A tryptophan on a loop of the target, a flavin reductase from Eubacteriales, gave this site a broad aromatic surface amid several arginines. The binder was a nanobody of 118 residues. All structures and effects on binding described here were computed, not measured.

Target sequence: MNRFSPLPATAWNPVFDRIGKDWMLISASDGARENVMTASWGGIGVVWNRPVAVCLIRPERFTFPLAEAASRLALSFLPSSRRDALTFCGRESGRDHPDKFAAAGLTVLHDGGVPYPAEAETVLLCRKLYASDLCAERFLDPEIPRTCYRTGGLHRVYVCEIEKVLKKG

Starting nanobody: QVQLVETGGGLVQPGGSLKLSCAASGSISRFDVVGWYRQAPGKQRELVATMNGAGSTYSEDSVKGRFTISRDNAKNTVYLQMNSLKPEDTAVYYCNAFRFDVRGENYWGQGTQVTVSS

Modelled complex:
């Protein structure tokens, strides 16, 4: 039999579960302050012949002005035993936690000024290449703004080159 | 918009059991996290247990082995089975569901009182 069999979209590559189910931390510093937030949306791919990460950050997140000021940021993937930190960093704002790494029970490390948690199993150290705002009038599927942006909160999209991968040995 | 309603609280003696239910007015399968929090009088609300979209769970050390979070997506209901209850478990228990990446997708229930007293 040479017919194709269907496969759920999220089953053909582990990145869908790694980001969408296991989540990631996005962290950045403007040189004076640093912060960390949880994201369950994003992407990994190849654009402009570079390995890239796609990061989405809503303007009201405390991390947003830091990510805007920074040329680099980090994406971190924690072990399942630290889901508490991922939950905390997604629920709590850095506005209310001056040292959000510590409040989440995370130990901050730095690579060239880019903060990341020591507890990560994998860290993607990235440099921003391109940024654009999602625009309401450009959605071709009208269900997206109705279900995801009903009260606003259109993300800024960053396409970032993955310059270094740190992996715990 | 989703409404969460907790039931199953009450008065129970130490060592007893209760099962809390959190009925959602809509689908709970889309949320990144569903979970239970509790708040004792004069204290901050604290995490009890969570479950992510893949079904993996997390529980605070003070309740590990005694409390189990579960859910039934078909019934849009989240549960907390509480065994071996202690007086320090006395609190209002709140159901929570949220998504990290969507504004305004963080819902709390009204809470249900659990009192553990002899």
């Amino acid at each position: 039999m040479n017919r194709f069999s269907p496969l759920p979209a999220t089953a053909w590559n582990p990145v869908f579960d790694r980001i969408g189910k296991d989540w990631m931390l996005i962290s950045a510093s403007d040189g004076a302050r640093e912060n960390v937030m949880t994201a369950s949306w994003g992407g990994i791919g190849v654009v402009w012949n570079r390995p890239v990460a796609v990061c989405l950050i809503r303007p009201e997140r405390f991390t947003f002005p830091l990510a805007e000021a920074a040329s680099r940021l980090a994406l971190s993937f924690l072990p399942s035993s630290r889901r508490d930190a991922l939950t905390f960093c997604g629920r709590e704002s850095g506005r209310d936690h001056p040292d959000k790494f510590a409040a989440a029970g995370l130990t901050v490390l730095h690579d060239g000024g880019v903060p990341y948690p020591a507890e990560a199993e994998t860290v993607l150290l990235c440099r921003k290449l391109y940024a654009s705002d999602l625009c309401a009038e450009r959605f071709l599927d009208p269900e997206i703004p109705r279900t995801c942006y009903r009260t606003g909160g259109l993300h800024r999209v960053y396409v970032c080159e993955i310059e270094k991968v740190l992996k715990k040995g | 918009q989703v409404q969460l309603v907790e039931t199953g609280g009450g008065l129970v003696q130490p060592g007893g059991s209760l099962k809390l239910s959190c009925a959602a007015s809509g689908s709970i399968s889309r949320f990144d996290v569903v979970g239970w929090y509790r708040q004792a009088p004069g204290k901050q609300r604290e995490l009890v247990a969570t479950m992510n979209g893949a079904g993996s769970t997390y529980s605070e050390d003070s309740v590990k082995g005694r409390f189990t979070i579960s859910r039934d997506n078909a019934k849009n209901t989240v549960y907390l089975q509480m065994n071996s209850l202690k007086p320090e478990d006395t609190a209002v228990y709140y159901c929570n569901a949220f998504r990290f990446d969507v504004r305004g997708e963080n819902y709390w229930g009204q809470g249900t009182q659990v009192t553990v007293s002899s």

Residues are numbered sequentially along each chain, not by an antibody scheme. Each design was compared with the reference, the best design up to that point, beginning with the starting nanobody.

## Design 1: D32R + S56D

For D32R + S56D, the model expected binding to fall sharply. Asp32 in CDR1 had hydrogen-bonded to the target's Ser40, while Ser56 in CDR2 had only grazed the target's Arg83. The variant could not be placed reliably. A long cation may have been a poor substitute for a short hydrogen-bond acceptor at this arginine-rich site.

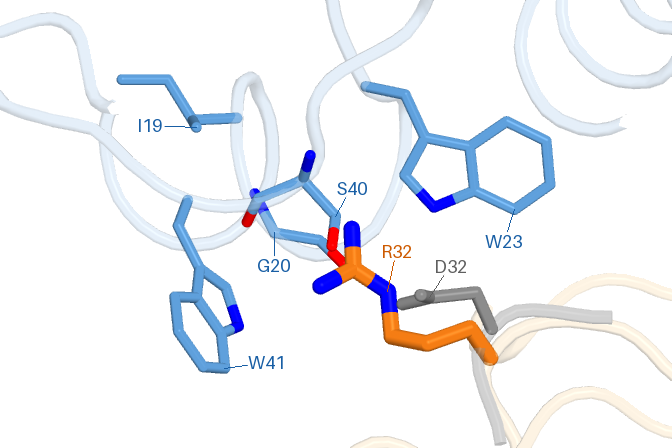
D32R near the target's Trp23, Ser40 and Trp41, with the variant laid onto the earlier pose, the old side chain gray, the new one orange and target residues blue. Each close-up shows one of several predicted models, with close polar atoms joined by dashes; the discussion ignores those that don't recur across predictions.

## Design 2: F100P + R103S

With F100P + R103S, the binder was predicted to bind far less avidly. In CDR3, Phe100 had rested against the target's Trp23, Thr38 and Gly90, with backbone hydrogen bonds to the target's Arg58 and Arg61. Arg103 had formed a salt bridge with the target's Glu60. No dependable pose emerged. Proline lacks an amide hydrogen and restricts the backbone, which may have distorted the loop.

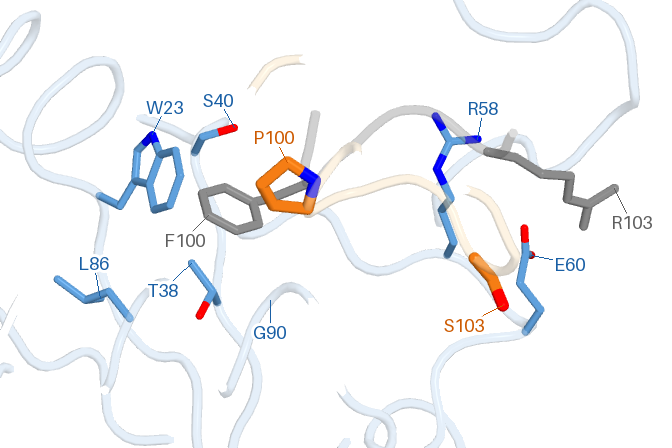
F100P + R103S with the target's Trp23, Thr38, Arg58, Glu60 and Gly90.

## Design 3: A54R + R103E

The A54R + R103E variant was predicted to bind worse. Ala54 in CDR2 had leaned on the target's Lys21, whereas arginine, perhaps repelled by it, found no lasting partner. Glu103 formed a salt bridge with the target's Arg95 and hydrogen bonds to its Ser93 and Phe62 backbone. The pose shifted, however, and the binder's Asp32, Tyr37 and Asn52 lost contacts.

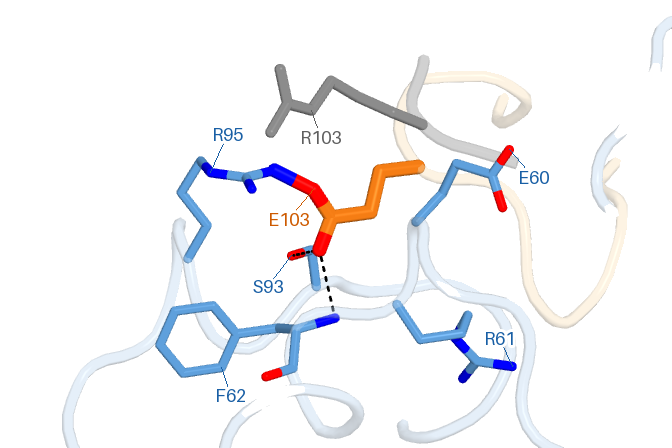
R103E with the target's Phe62, Ser93 and Arg95, the old binder laid onto the new pose.

## Design 4: N52S + R103E

For N52S + R103E, the model expected binding to rise. Asn52 in CDR2 had engaged the target's Trp23 and Lys21 backbone, while serine merely brushed Trp23. Arg103 had lain near the target's like-charged Arg58. Glutamate instead paired with the target's Arg95, and the binder's Asp101 gained a salt bridge to the target's Arg61.

Better charge matching plausibly outweighed the contacts lost by the binder's Asp32, Ala54 and Tyr58, although design 3 showed that R103E did not guarantee a gain. Both mutations entered the reference.

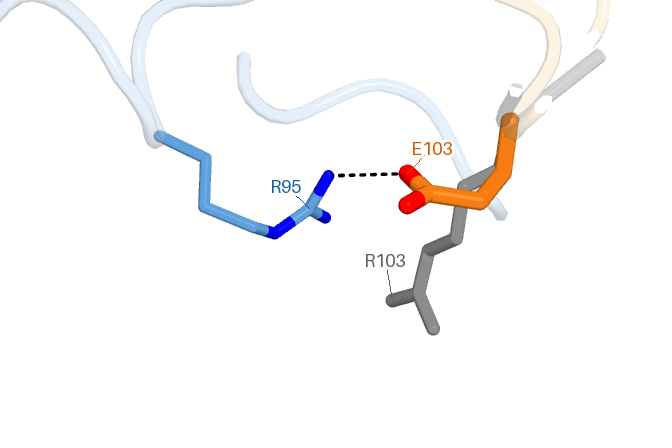
R103E with the target's Arg95, the old binder laid onto the new pose.

## Design 5: N96Q + F100W

With N96Q + F100W, the binder was expected to bind far less avidly, and its placement became uncertain. Asn96 in CDR3 had scarcely reached the target's Arg91, but Phe100 had sat against the target's Trp23, Thr38, Ser40 and Gly90. Tryptophan's larger ring system may have overfilled that space.

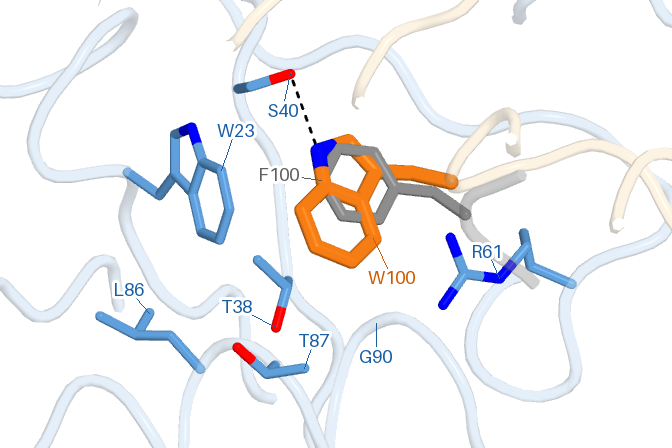
F100W with the target's Trp23, Thr38, Ser40 and Gly90.

## Design 6: R99Q + V102P

The R99Q + V102P variant was predicted to bind much worse and had no credible pose. In CDR3, Arg99 had lain close to the target's Arg58, which Val102 had just skimmed. Removing a like charge should have eased repulsion, so suspicion fell on proline, which may have bent the loop beside the binder's Asp101.

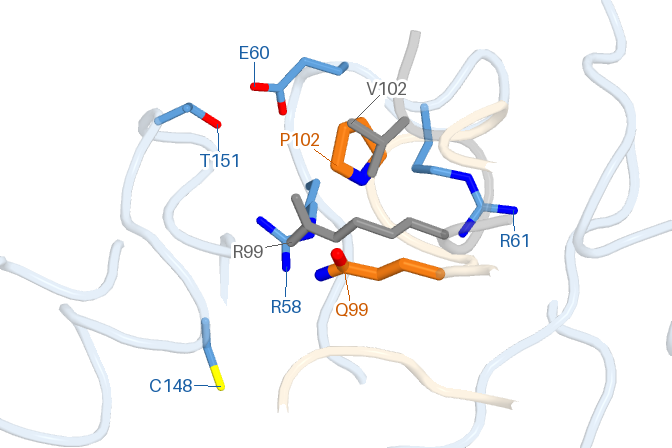
R99Q + V102P with the target's Arg58, Glu60 and Arg61.

## Design 7: R30G + F98G

For R30G + F98G, the model expected a steep fall in binding. Replacing Arg30 in CDR1 removed a like charge near the target's Arg150. Phe98 in CDR3, however, had covered the target's helical residues Thr87, Gly90 and Arg91, and glycine kept no stable contact. Losing that broad nonpolar face was the likelier cause.

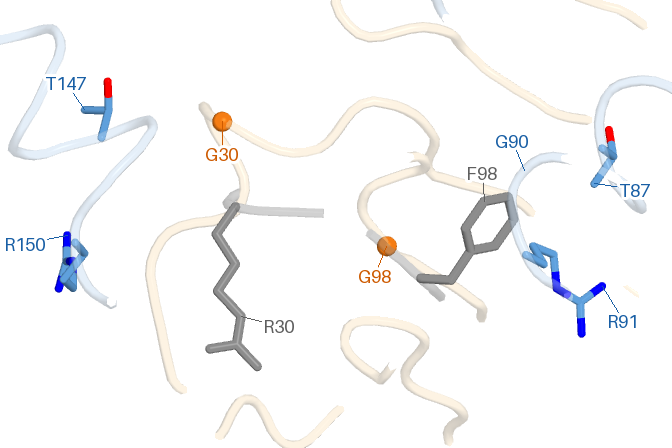
R30G + F98G with the target's Thr87, Gly90, Arg91, Thr147 and Arg150.

## Design 8: A54D + F100L

With A54D + F100L, the binder was predicted to bind more avidly. Ala54 had by then no persistent partner, whereas aspartate formed a salt bridge with the target's Lys21. Leu100 no longer pressed on the target's Ser40 but kept to its Trp23, Thr38 and Gly90. The binder's Ser52 gained a hydrogen bond to the target's Arg83, and Asp101 gained a salt bridge to the target's Arg58 and a hydrogen bond to its His155.

The new charge pair, a less crowded fit at position 100, or both could have accounted for the gain. This design became the reference.

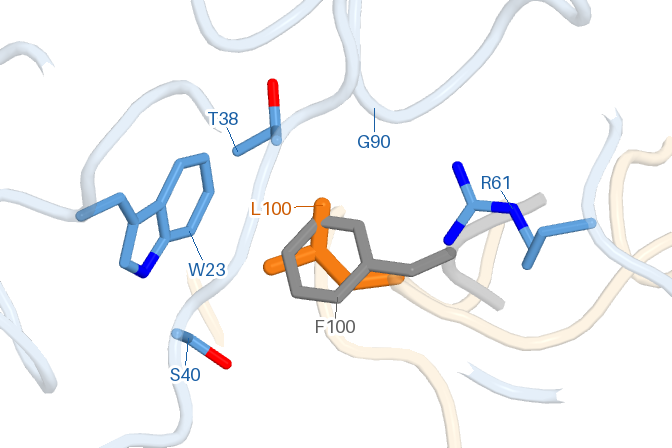
F100L with the target's Trp23, Thr38, Ser40 and Gly90.

## Design 9: D54E + Y58K

The D54E + Y58K variant was predicted to bind much worse. Glutamate kept the charge at position 54 but lost the salt bridge to the target's Lys21, suggesting that length mattered. Tyr58 in CDR2 had lain across the target's Arg83 and Asp84. Lysine hydrogen-bonded to the target's Ser80 backbone but left Asp84 and stayed against Arg83, probably an unwelcome neighbour for a cation.

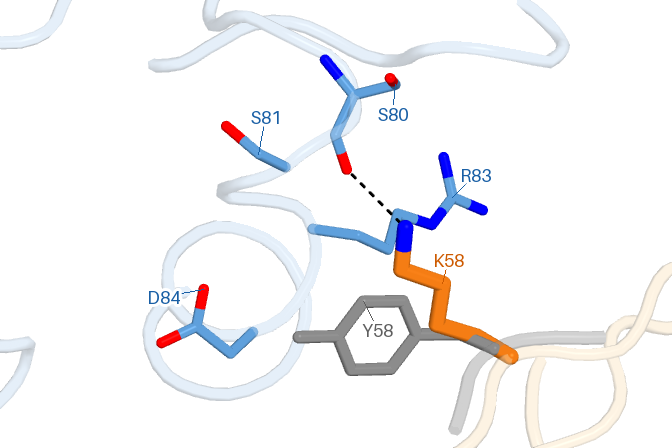
Y58K with the target's Ser80, Ser81, Arg83 and Asp84.

## Design 10: V33D + D54L

For V33D + D54L, the model expected binding to fall. In CDR1, Asp33 kept valine's contact with the target's Trp23 and added a salt bridge to its Arg83. Leu54 gave up the pairing with the target's Lys21 and settled on its Thr10. The binder moved, and framework residues Tyr37 and Leu47 lost hold of the target's Arg91 and Asp84, respectively. The new salt bridge apparently did not repay these losses.

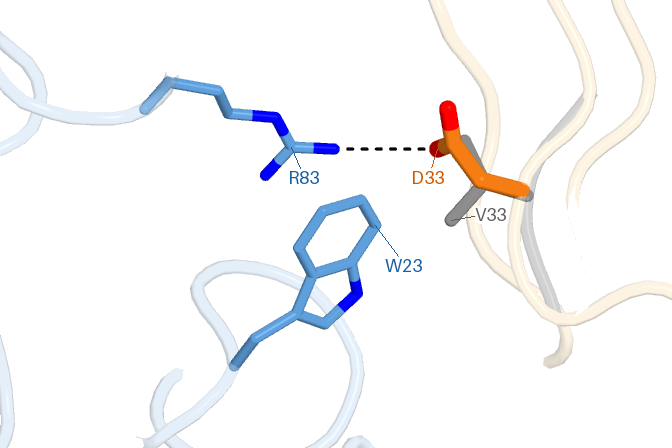
V33D with the target's Trp23 and Arg83, the old binder laid onto the new pose.

## Design 11: F98K + D101Y

With F98K + D101Y, the binder was expected to bind far less avidly, and no reliable complex emerged. Lysine replaced the ring that had rested on the target's Thr87, Gly90 and Arg91. Tyrosine removed the carboxylate that had linked CDR3 to the target's Arg58, Arg61 and His155. Both made the binder more positive where it faced arginines, and either might have sufficed.

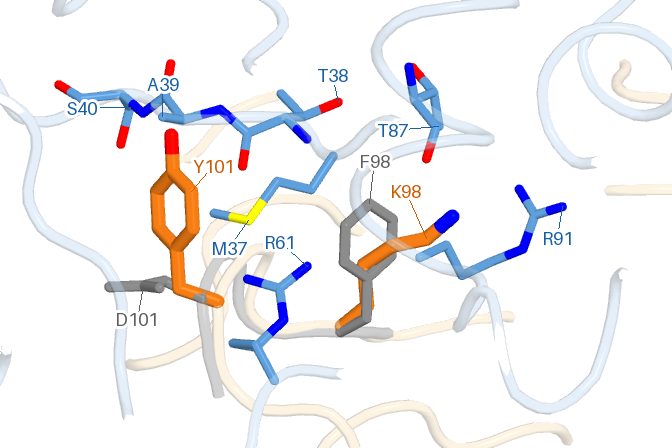
F98K + D101Y near the target's Arg61, Thr87 and Arg91, the variant laid onto the earlier pose.

## Design 12: V33N + N96G

The V33N + N96G variant was predicted to bind much worse, with no trustworthy placement. Val33 had offered a nonpolar surface to the target's Trp23, and Asn96 had hardly touched the target's Arg91. A polar amide may have suited the tryptophan less well, or glycine may have loosened the base of CDR3.

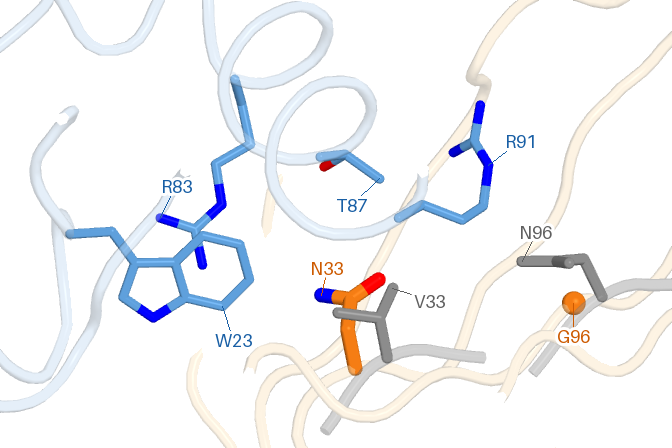
V33N + N96G with the target's Trp23, Arg83, Thr87 and Arg91.

## Design 13: V33P + S52G

For V33P + S52G, the model expected binding to drop sharply and could not settle on a pose. Glycine removed the hydroxyl through which Ser52 could hydrogen-bond to the target's Arg83. Proline, though nonpolar like valine, may have reshaped CDR1 where it met the target's Trp23.

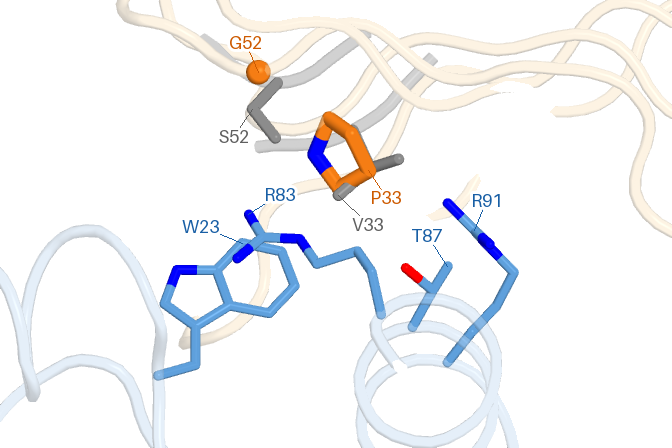
V33P + S52G with the target's Trp23 and Arg83.

## Design 14: R30S + Y58L

With R30S + Y58L, the binder was predicted to bind less avidly. Neither arginine nor serine at position 30 held a steady contact. Leu58 still met the target's Arg83 but, unlike tyrosine, missed its Asp84. Salt bridges from the binder's Asp54 to the target's Lys21 and from Asp101 to the target's Arg61 also lapsed. The flat ring may have helped seat the whole binder.

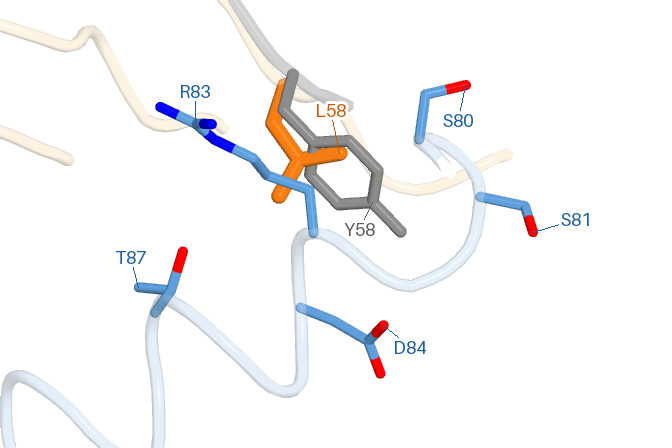
Y58L with the target's Ser81, Arg83 and Asp84.

## Design 15: D54S + L100P

The D54S + L100P variant was predicted to bind much worse and could not be positioned with confidence. Ser54 lacked the charge that had paired with the target's Lys21. Pro100 offered less reach than leucine toward the target's Trp23, Thr38 and Gly90 and, as in design 2, may have strained the loop.

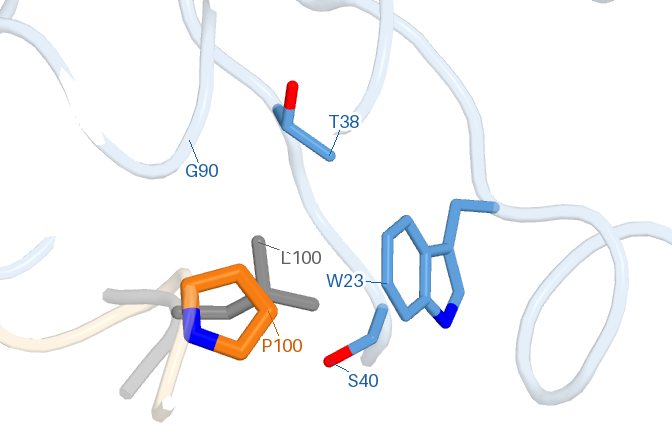
L100P with the target's Trp23, Thr38, Ser40 and Gly90.

## Design 16: T50V + G104E

For T50V + G104E, the model expected binding to rise. Val50 in CDR2, like threonine, only grazed the target's Thr87, and position 104 in CDR3 made no lasting contact before or after. The gains lay elsewhere: the binder's Leu47 met the target's Thr87, Tyr58 hydrogen-bonded to the target's Ser81 backbone, and Glu103 rested against the target's Ser93.

The mutated residues' own contacts did not explain the result, though added negative charge may have suited this basic site. Both mutations were carried into the reference.

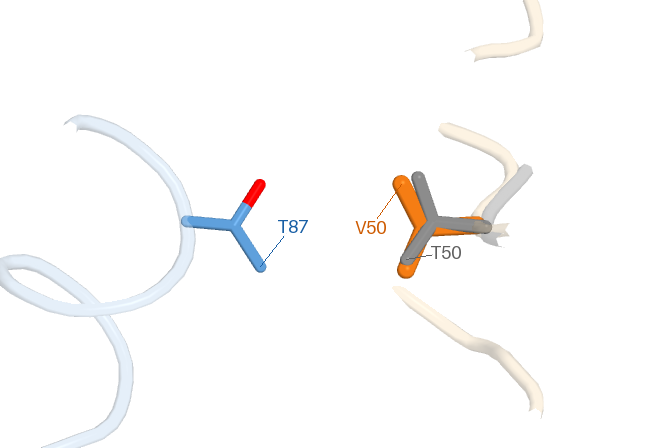
T50V with the target's Thr87.

## Design 17: D54E + Y58T

With D54E + Y58T, the binder was expected to bind less avidly. Glu54 again failed to keep the salt bridge to the target's Lys21. Thr58 barely reached the target's Arg83 and lost tyrosine's contacts with its Ser81 and Asp84, presumably being too short. The binder's Ser52 also lost its hydrogen bond to Arg83.

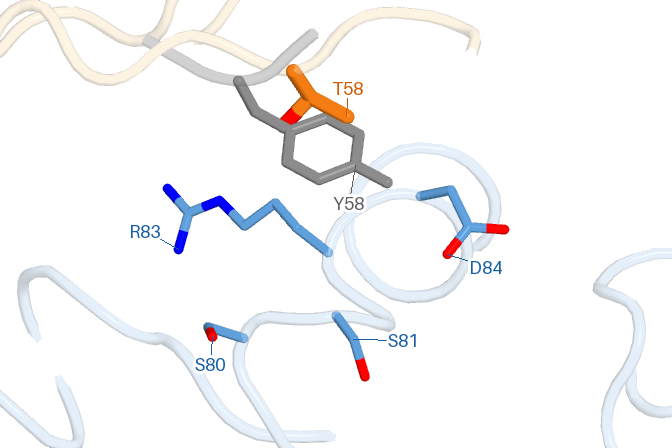
Y58T with the target's Ser81, Arg83 and Asp84.

## Design 18: Y58L + L100F

The Y58L + L100F variant was predicted to bind much worse. Leu58 lay on the target's Arg83 and Asp84 but lost the hydrogen bond to its Ser81 backbone. Phe100 kept leucine's contacts and again extended to the target's Ser40, while the binder's Leu47 left the target's Thr87. Crowding at position 100 was possible, but these modest changes did not fully explain so large a fall.

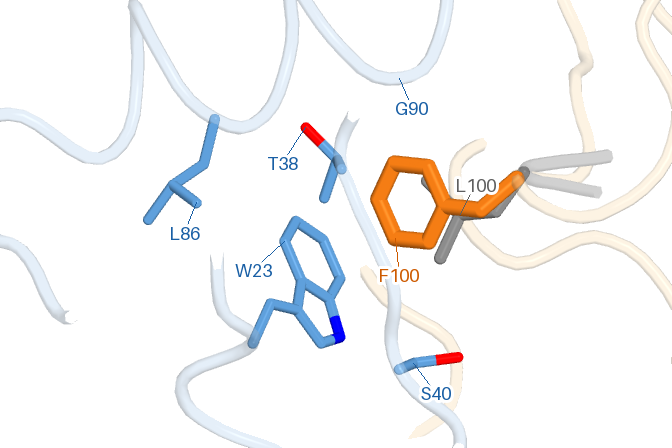
L100F with the target's Trp23, Thr38, Ser40 and Gly90.

## What the predictions favored

Design 16 was the best overall, carrying T50V + N52S + A54D + F100L + R103E + G104E. It was predicted to bind far better than the starting nanobody, with a confidently modelled interface.

Final nanobody: QVQLVETGGGLVQPGGSLKLSCAASGSISRFDVVGWYRQAPGKQRELVAVMSGDGSTYSEDSVKGRFTISRDNAKNTVYLQMNSLKPEDTAVYYCNAFRLDVEEENYWGQGTQVTVSS

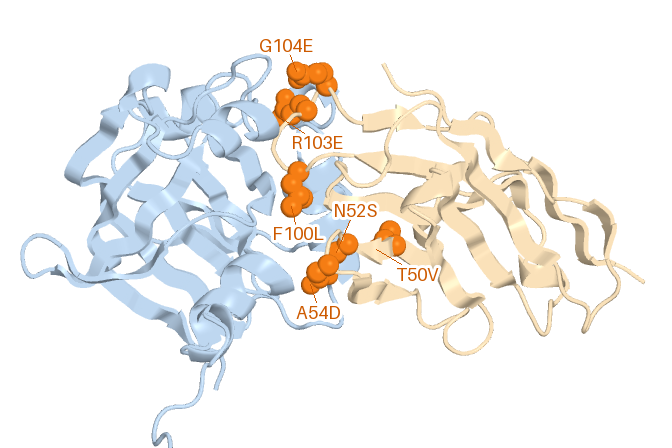
The final complex, with the target pale blue, the binder pale orange and the side chains that differ from the start as orange spheres.

Because mutations came in pairs, preferences at single positions remained inferences. The predictions favored nonpolar contacts around the target's Trp23 and nearby helix: Val33 on the tryptophan, a medium-sized Leu100 against Trp23, Thr38 and Gly90, and an aromatic Phe98 over Thr87, Gly90 and Arg91. Framework residues Tyr37 and Trp108 also met the target's Arg91, and Leu47 its Asp84 and Thr87.

Around these, the predictions favored acids facing the target's cations: a short Asp54 for Lys21, Asp101 for Arg58 and Arg61, and Glu103 for Arg61 and Arg95. The binder's Ser52 supplied a small hydrogen-bonding partner for the target's Arg83, and Tyr58 a ring and hydroxyl for the stretch from Ser81 to Asp84.

The predictions argued for avoiding new positive charges, proline at binder positions 33, 100 and 102, tryptophan at 100, and any replacement of Phe98, Tyr58 or Asp54 that gave up its contacts.